Target, a bacterial nucleotidyltransferase domain: MKATKYHLISKIQWGDSDMRVGKSKKANATCIRRSEASLDHAIRKIKESGIAPYVSGLYLYGSCARKEQDFNSDVDLLLELSPDFNTKRYRDVVILLKGSVSPSALELPDVDLKVVIGDSWKNNNMLYYKNIKMEGINVWEIH

Starting nanobody, numbered sequentially along the chain: DVQLQASGGGSVQAGGSLRLSCVASQNLGINARLGWYRQVPGSQRERVALIKLGDPRLAGSVEGRFTISRDNAKNSIYLQMNNLKPEDSAVYYCRASNENKYWGQGTQVTVSS

The predicted pose of the binder on its target:
Amino acid sequence: MKATKYHLISKIQWGDSDMRVGKSKKANATCIRRSEASLDHAIRKIKESGIAPYVSGLYLYGSCARKEQDFNSDVDLLLELSPDFNTKRYRDVVILLKGSVSPSALELPDVDLKVVIGDSWKNNNMLYYKNIKMEGINVWEIH
Amino acid sequence: DVQLQASGGGSVQAGGSLRLSCVASQNLGINARLGWYRQVPGSQRERVALIKLGDPRLAGSVEGRFTISRDNAKNSIYLQMNNLKPEDSAVYYCRASNENKYWGQGTQVTVSS
């Protein structure tokens, strides 16, 4: 199949929120393509890992989700794992995965992977989680 | 709150060397990604060097001239810059990324021909 996953980010419809946004700058095509490459790399690494069966969601958030990434922006991901995930058993896998989700190519953006267990984060009122609820895009098995 | 303090910038003639240091206020953990970026006015900030899990990577424009290293006991990373060229003149920033992202202030490097 062609690179349909890459179009998910580019197909996210911007509402009228970009109207009269004096402090926001829309990403150019080069920055979008770079972040899509890093996102694809990260998804592949997670799918290849021993924790893939426990993934209940993978959420893209931050500037890449808003199409506002610049050249230095990271790809920000929240990895939601099933409530029965054994964090002690898989500690080393998770540690290695957080490193390997970033591409080795220096020219591509880093991937920051935050890991949460279960869906209780959706009820957390910290600004960090509220932003993910508002702008987050589930990129795991969307098709 | 992690703070990064960058230092070691200055003025040198072409062919000279400088060593940049970046000290973190606390341990960043084994999986932290640590790097150096540089920026000239009017241009995008570019990543010059990255070290993660002990594996250093350098941009092609500085490979063979620069070296990145990490001293875990001192919560520090270093950028050794040899055979400096005028095009290396920039503000250099250190960066650390784990579950959060931290930037150091800038340190100016100026290379005269």
């Amino acid at each position: 199949m062609k690179a349909t996953k890459y179009h998910l980010i580019s197909k996210i419809q911007w509402g009228d929120s970009d109207m009269r946004v004096g402090k926001s700058k829309k990403a150019n095509a080069t920055c979008i393509r770079r972040s899509e490459a890093s996102l694809d790399h990260a998804i592949r690494k997670i799918k290849e890992s021993g924790i893939a069966p426990y993934v209940s969601g993978l959420y893209l958030y931050g500037s890449c989700a808003r199409k506002e990434q610049d050249f230095n922006s990271d790809v920000d991901l929240l990895l939601e794992l099933s409530p029965d995930f054994n964090t002690k058993r898989y500690r080393d896998v998770v540690i290695l995965l957080k490193g390997s989700v970033s591409p080795s190519a220096l020219e591509l953006p880093d991937v920051d992977l935050k890991v949460v267990i279960g869906d209780s984060w959706k009820n957390n009122n910290m600004l960090y989680y509220k932003n993910i609820k508002m702008e987050g895009i589930n990129v795991w098995e969307i098709h | 709150d992690v703070q990064l303090q960058a230092s070691g910038g200055g003025s040198v003639q072409a062919g000279g060397s400088l060593r940049l240091s970046c000290v973190a206020s606390q341990n960043l953990g084994i999986n932290a990604r640590l790097g150096w970026y540089r920026q000239v006015p009017g241009s995008q900030r570019e990543r010059v060097a990255l070290i993660k899990l002990g594996d250093p990577r350098l941009a092609g424009s500085v490979e063979g001239r620069f070296t990145i290293s990490r001293d875990n006991a001192k919560n520090s990373i270093y950028l050794q810059m040899n055979n400096l060229k005028p095009e290396d003149s920039a503000v250099y920033y250190c960066r650390a990324s784990n579950e959060n992202k931290y930037w150091g202030q800038g340190t100016q490097v100026t290379v005269s021909s």

All structures and effects on binding came from a prediction model, and none were measured.

## Round 1: K52G and K101H

The binder's K52, in CDR2, hydrogen-bonded to the backbone of target G99 and S102, while K101, in CDR3, formed salt bridges with target D74, D76 and D112. Against the starting sequence, K52G with K101H was predicted to leave a far poorer binder, and both were dropped. The model could not place the variant reliably. Glycine has no side chain and histidine is mostly uncharged, so either could have removed an anchor.

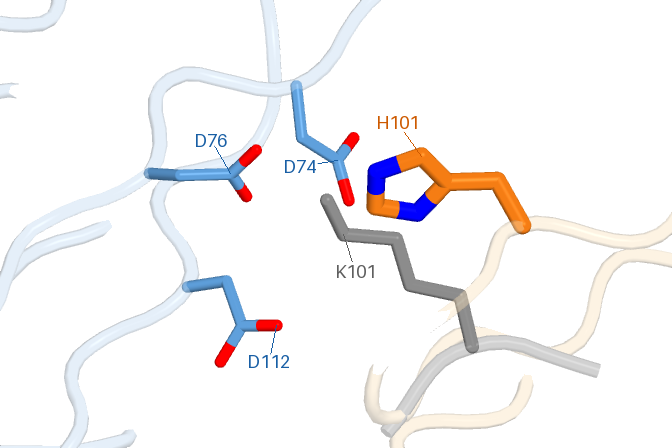
K101H with target D74, D76 and D112, showing the old side chain in gray, the new one in orange and target residues in blue. Only one of the repeated predictions is pictured each time, with dashes for its possible hydrogen bonds; some don't hold up in repeat predictions, and the text doesn't count them.

## Round 2: A59Y

A59, in CDR2, only grazed target L106. The predicted result of A59Y was a large setback, and alanine stayed. No trustworthy pose emerged, though a bulky ring may have been hard to fit beside this target loop.

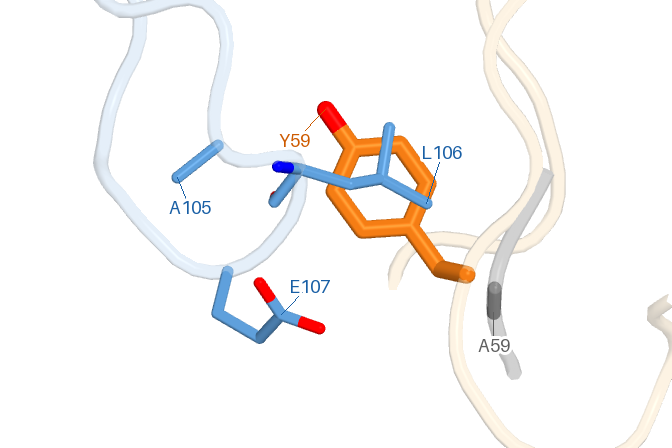
A59Y laid onto the earlier design's pose, with target A105, L106 and E107.

## Round 3: S97F

S97, in CDR3, hydrogen-bonded to target D112. In the model, S97F kept affinity about the same, and it was not adopted. The phenylalanine lay against target D110, V111 and D112, so added packing may have offset the lost hydrogen bond.

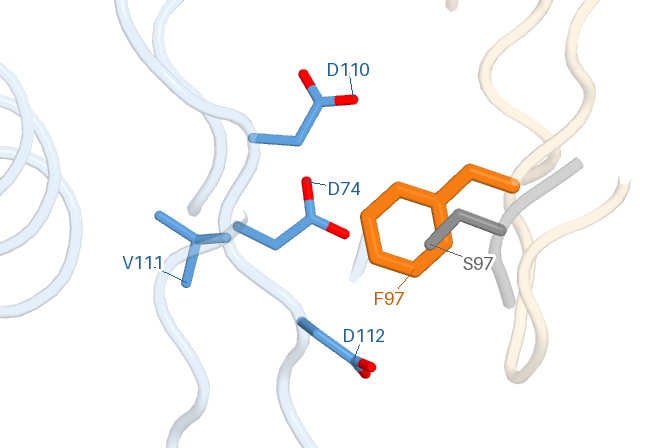
S97F with target D74, D110, V111 and D112.

## Round 4: R57Y

R57, in CDR2, lightly brushed target S104 and L106. When R57Y was introduced, the predicted complex was tighter, and the variant became the parent sequence.

The tyrosine packed against both residues and hydrogen-bonded to S104. Binder R33 and K52 gained hydrogen bonds to target S102 and S104 respectively, while R45 and K52 lost theirs to N72 and G99. A ring with a hydroxyl probably suited this partly polar, partly greasy loop better than a flexible charged chain.

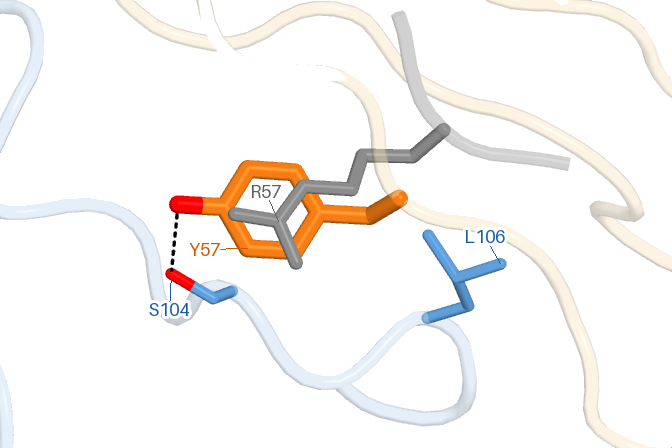
R57Y with target S104 and L106.

## Round 5: I30L and N98Y

I30, in CDR1, made slight contact with target I95, as did N98, in CDR3, with target D112. Predicted binding strength for the I30L and N98Y variant was lower than for the parent sequence, so neither was kept.

L30 had no lasting contact and Y98 remained peripheral. Binder K52 lost its hydrogen bond to target S104, and R33 its packing on S102. These indirect shifts may explain the decline, but could not be assigned to either mutation.

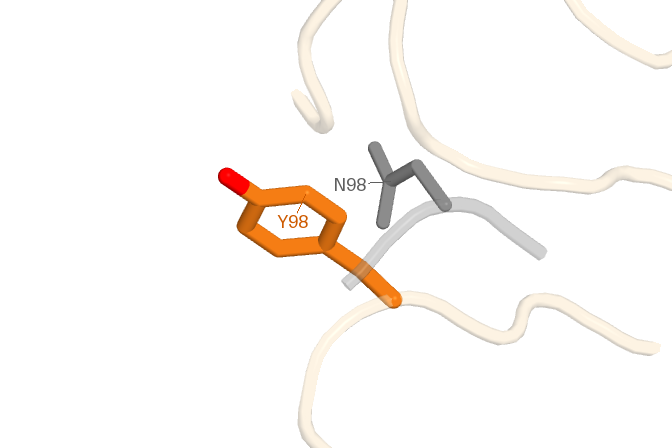
N98Y, with no target residue close enough to be drawn.

## Round 6: G29P and A59S

G29, in CDR1, had no persistent target contact, and A59 sat at the edge of target L106. The model estimated that G29P with A59S boosted binding, and both entered the parent sequence.

The contacts did not explain this: P29 stayed off the target, S59 still only grazed L106, and binder K52 and Y57 lost some packing. Proline may have stiffened CDR1, but neither mutation was tested alone.

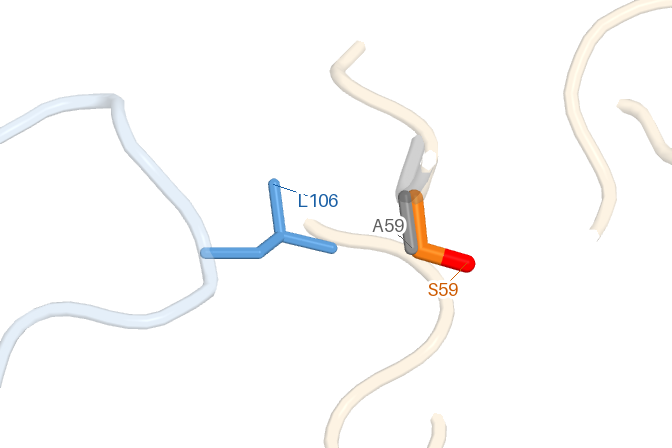
A59S with target L106.

## Round 7: R95Y and E99Y

In CDR3, R95 formed salt bridges with target D74 and D110, and E99 with target K98. Compared with the parent sequence, R95Y with E99Y was predicted to give a much weaker binder, and the pair was discarded. The variant had no dependable pose. Tyrosine can replace neither charge, so lost charge pairing at one or both sites was the likely cause.

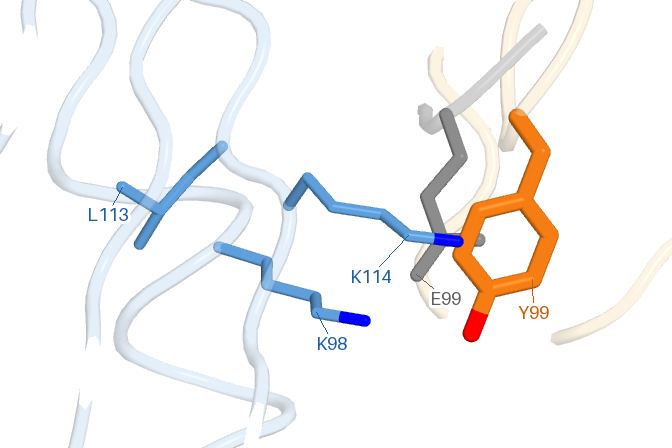
E99Y with target K98, L113 and K114.

## Round 8: N31Y and L53P

N31, in CDR1, packed against target I95 and hydrogen-bonded to its backbone. L53, in CDR2, rested on G99 and S100 of the same target helix. N31Y with L53P amounted to a major predicted setback and was rejected.

Y31 lay against target K98 instead, and P53 made no stable contact. Binder I30 moved onto I95, but apparently could not make up for the two lost holds on the helix.

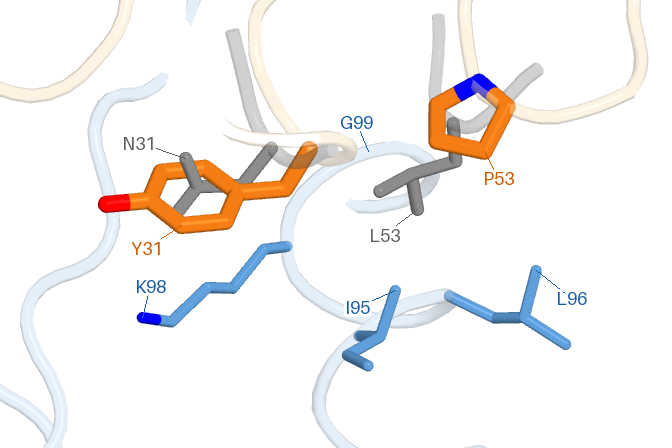
N31Y and L53P, with the old binder laid onto the new pose beside target I95, L96, K98 and G99.

## Round 9: E99D

The binder's E99 paired with target K98. E99D left computed affinity essentially unchanged, and glutamate was retained. The aspartate made the same salt bridge, suggesting that the charge mattered more than side-chain length.

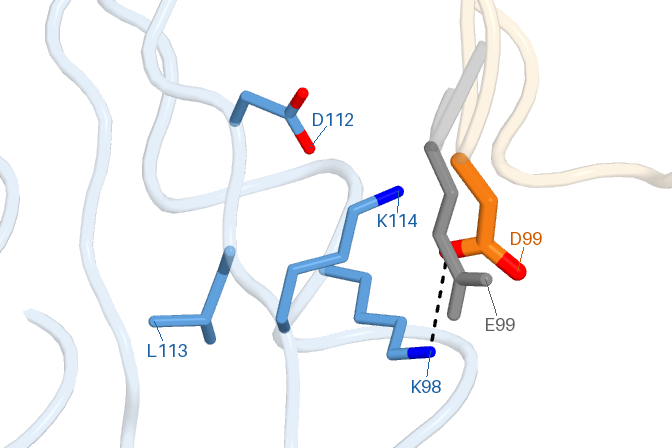
E99D with target K98, D112, L113 and K114.

## Round 10: I30M and K52Y

Binder I30 skimmed target I95 and L96, while K52 hydrogen-bonded to target S104 and the backbone of S102. With I30M and K52Y introduced, the modelled complex was far weaker, and the parent sequence stood.

M30 made no consistent contact. Y52 bonded to the backbone of target L96 and S100 instead, and binder R33 lost its hydrogen bond to S102 and salt bridge with D112. Trading the loop for the helix may have unsettled this polar network, although M30 could also have contributed.

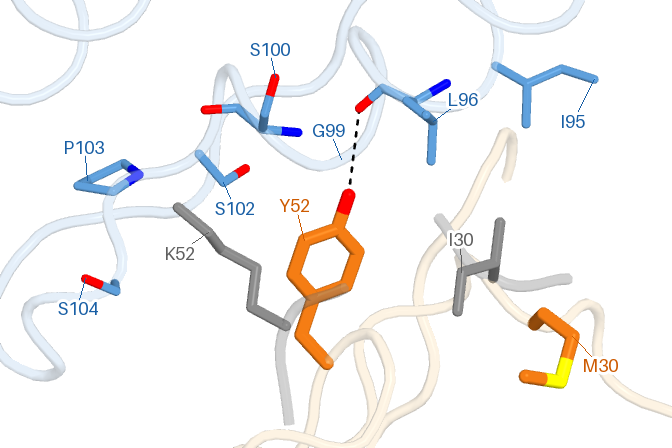
K52Y and I30M with target I95, L96, G99, S100, S102, P103 and S104.

## Round 11: K52S

Binder K52 still held target S102 and S104. Predicted binding for K52S fell below that of the parent sequence, so lysine stayed.

The serine merely brushed target G99, and binder R33 again lost its bonds to S102 and D112. As with glycine and tyrosine, the replacement seemed unable to stand in for lysine's long reach and charged, hydrogen-bonding tip.

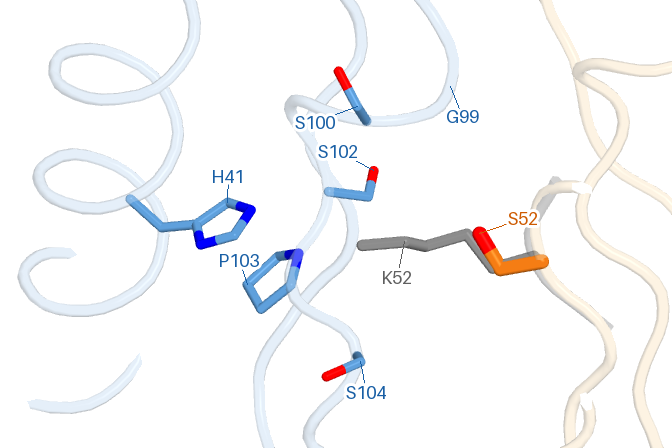
K52S with target H41, G99, S100, S102, P103 and S104.

## Round 12: L53F

Binder L53 lay against target G99 and S100. The model estimated that L53F sharply diminished binding, and it was set aside.

The phenylalanine kept both contacts and also reached target L96, but the neighboring K52 lost its hydrogen bond to target S104. The larger ring may have nudged CDR2 out of position, though the contacts hardly accounted for so large a drop.

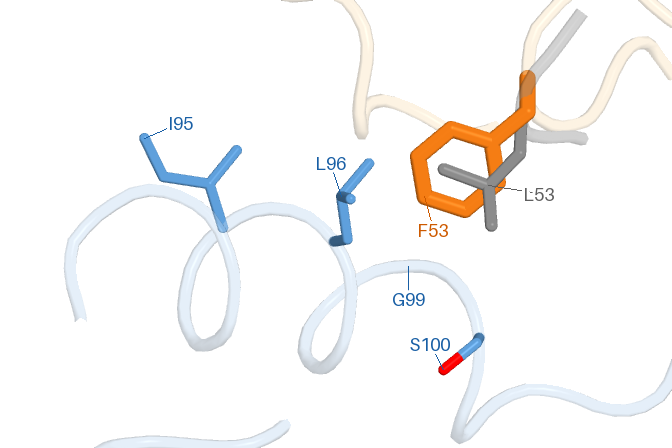
L53F with target I95, L96, G99 and S100.

## Round 13: R33K

R33, in CDR1, formed salt bridges with target D110 and D112 and hydrogen bonds with S102 and the V111 backbone. Relative to the parent sequence, R33K was predicted to make a far poorer binder, and it was not kept.

Lysine preserved the hydrogen bonds but neither salt bridge, and binder N31 and K52 lost their hydrogen bonds to target I95 and S104. Arginine's broad guanidinium group could probably engage several partners in a way a single amine could not.

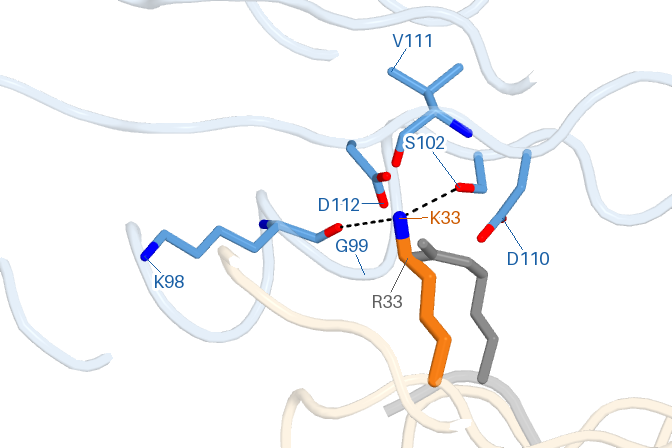
R33K with target K98, G99, S102, D110, V111 and D112.

## Round 14: I30F and S97H

Binder I30 was in marginal contact with target I95 and L96, and S97 by now only grazed target D110. The predicted result of I30F with S97H was an improvement, and both joined the parent sequence.

F30 packed against L96, while H97 packed against D110 and hydrogen-bonded to D110 and D112, although binder K101 lost its salt bridge with D112. Histidine offered the aspartates hydrogen bonds that the phenylalanine of round 3 could not, and F30 added hydrophobic contact. Either or both could have produced the gain.

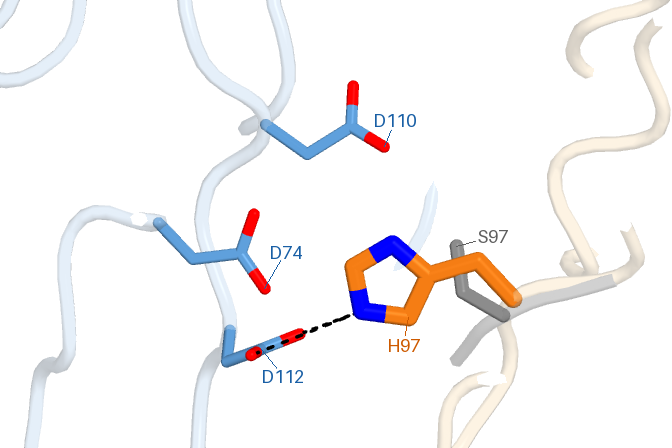
S97H with target D74, D110 and D112.

## Round 15: F30Q and S59R

Binder F30 rested on target L96, and S59 lightly touched target L106. F30Q with S59R lowered modelled affinity, and neither was carried forward.

Both new residues kept those contacts, but binder R95 lost its salt bridge with target D74, and K52 its packing on S104. Glutamine may have been a poorer partner for leucine, or arginine, like tyrosine earlier, too large for position 59.

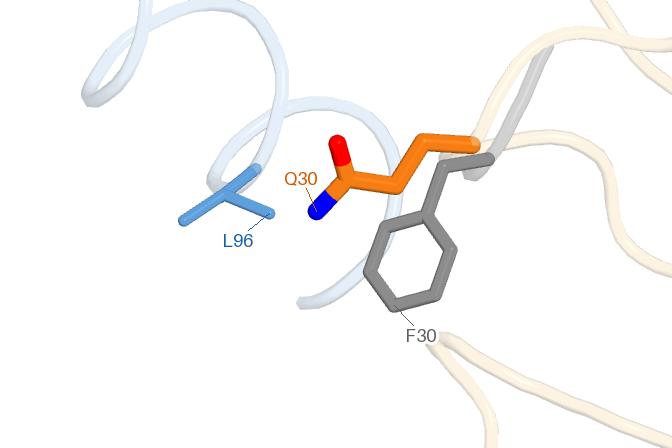
F30Q with target L96.

## The best design and what the target favored

The best design came from round 14 and carried G29P, I30F, R57Y, A59S and S97H. It was predicted to bind far better than the starting nanobody, with moderate confidence in the interface.

Final sequence: DVQLQASGGGSVQAGGSLRLSCVASQNLPFNARLGWYRQVPGSQRERVALIKLGDPYLSGSVEGRFTISRDNAKNSIYLQMNNLKPEDSAVYYCRAHNENKYWGQGTQVTVSS

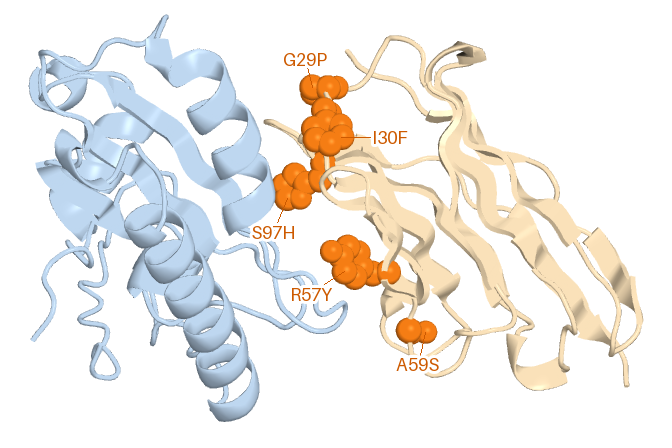
The final complex, with the target in pale blue, the binder in pale orange and the side chains that differ from the start as orange spheres.

The predictions favored positive charges and hydrogen-bond donors facing the target's acidic patch of D74, D110 and D112. Binder R33, R47, R95, H97 and K101 supplied these, and at position 33 even lysine fell well short of arginine. Opposite target K98, either acidic residue served at binder position 99.

Along the target loop from S102 to L106, the model preferred lysine at binder position 52 and tyrosine at 57, with framework R47 and CDR2 L50 lying against L106. The target helix from I95 to S100 was covered by binder F30, N31 and L53, although the support for F30 came only from paired mutations.

The predictions argued against replacing K52, putting large residues at positions 53 or 59, and stripping charges from CDR3. The predicted gains all came from positions that had touched the target lightly or not at all, with the central polar anchors left in place.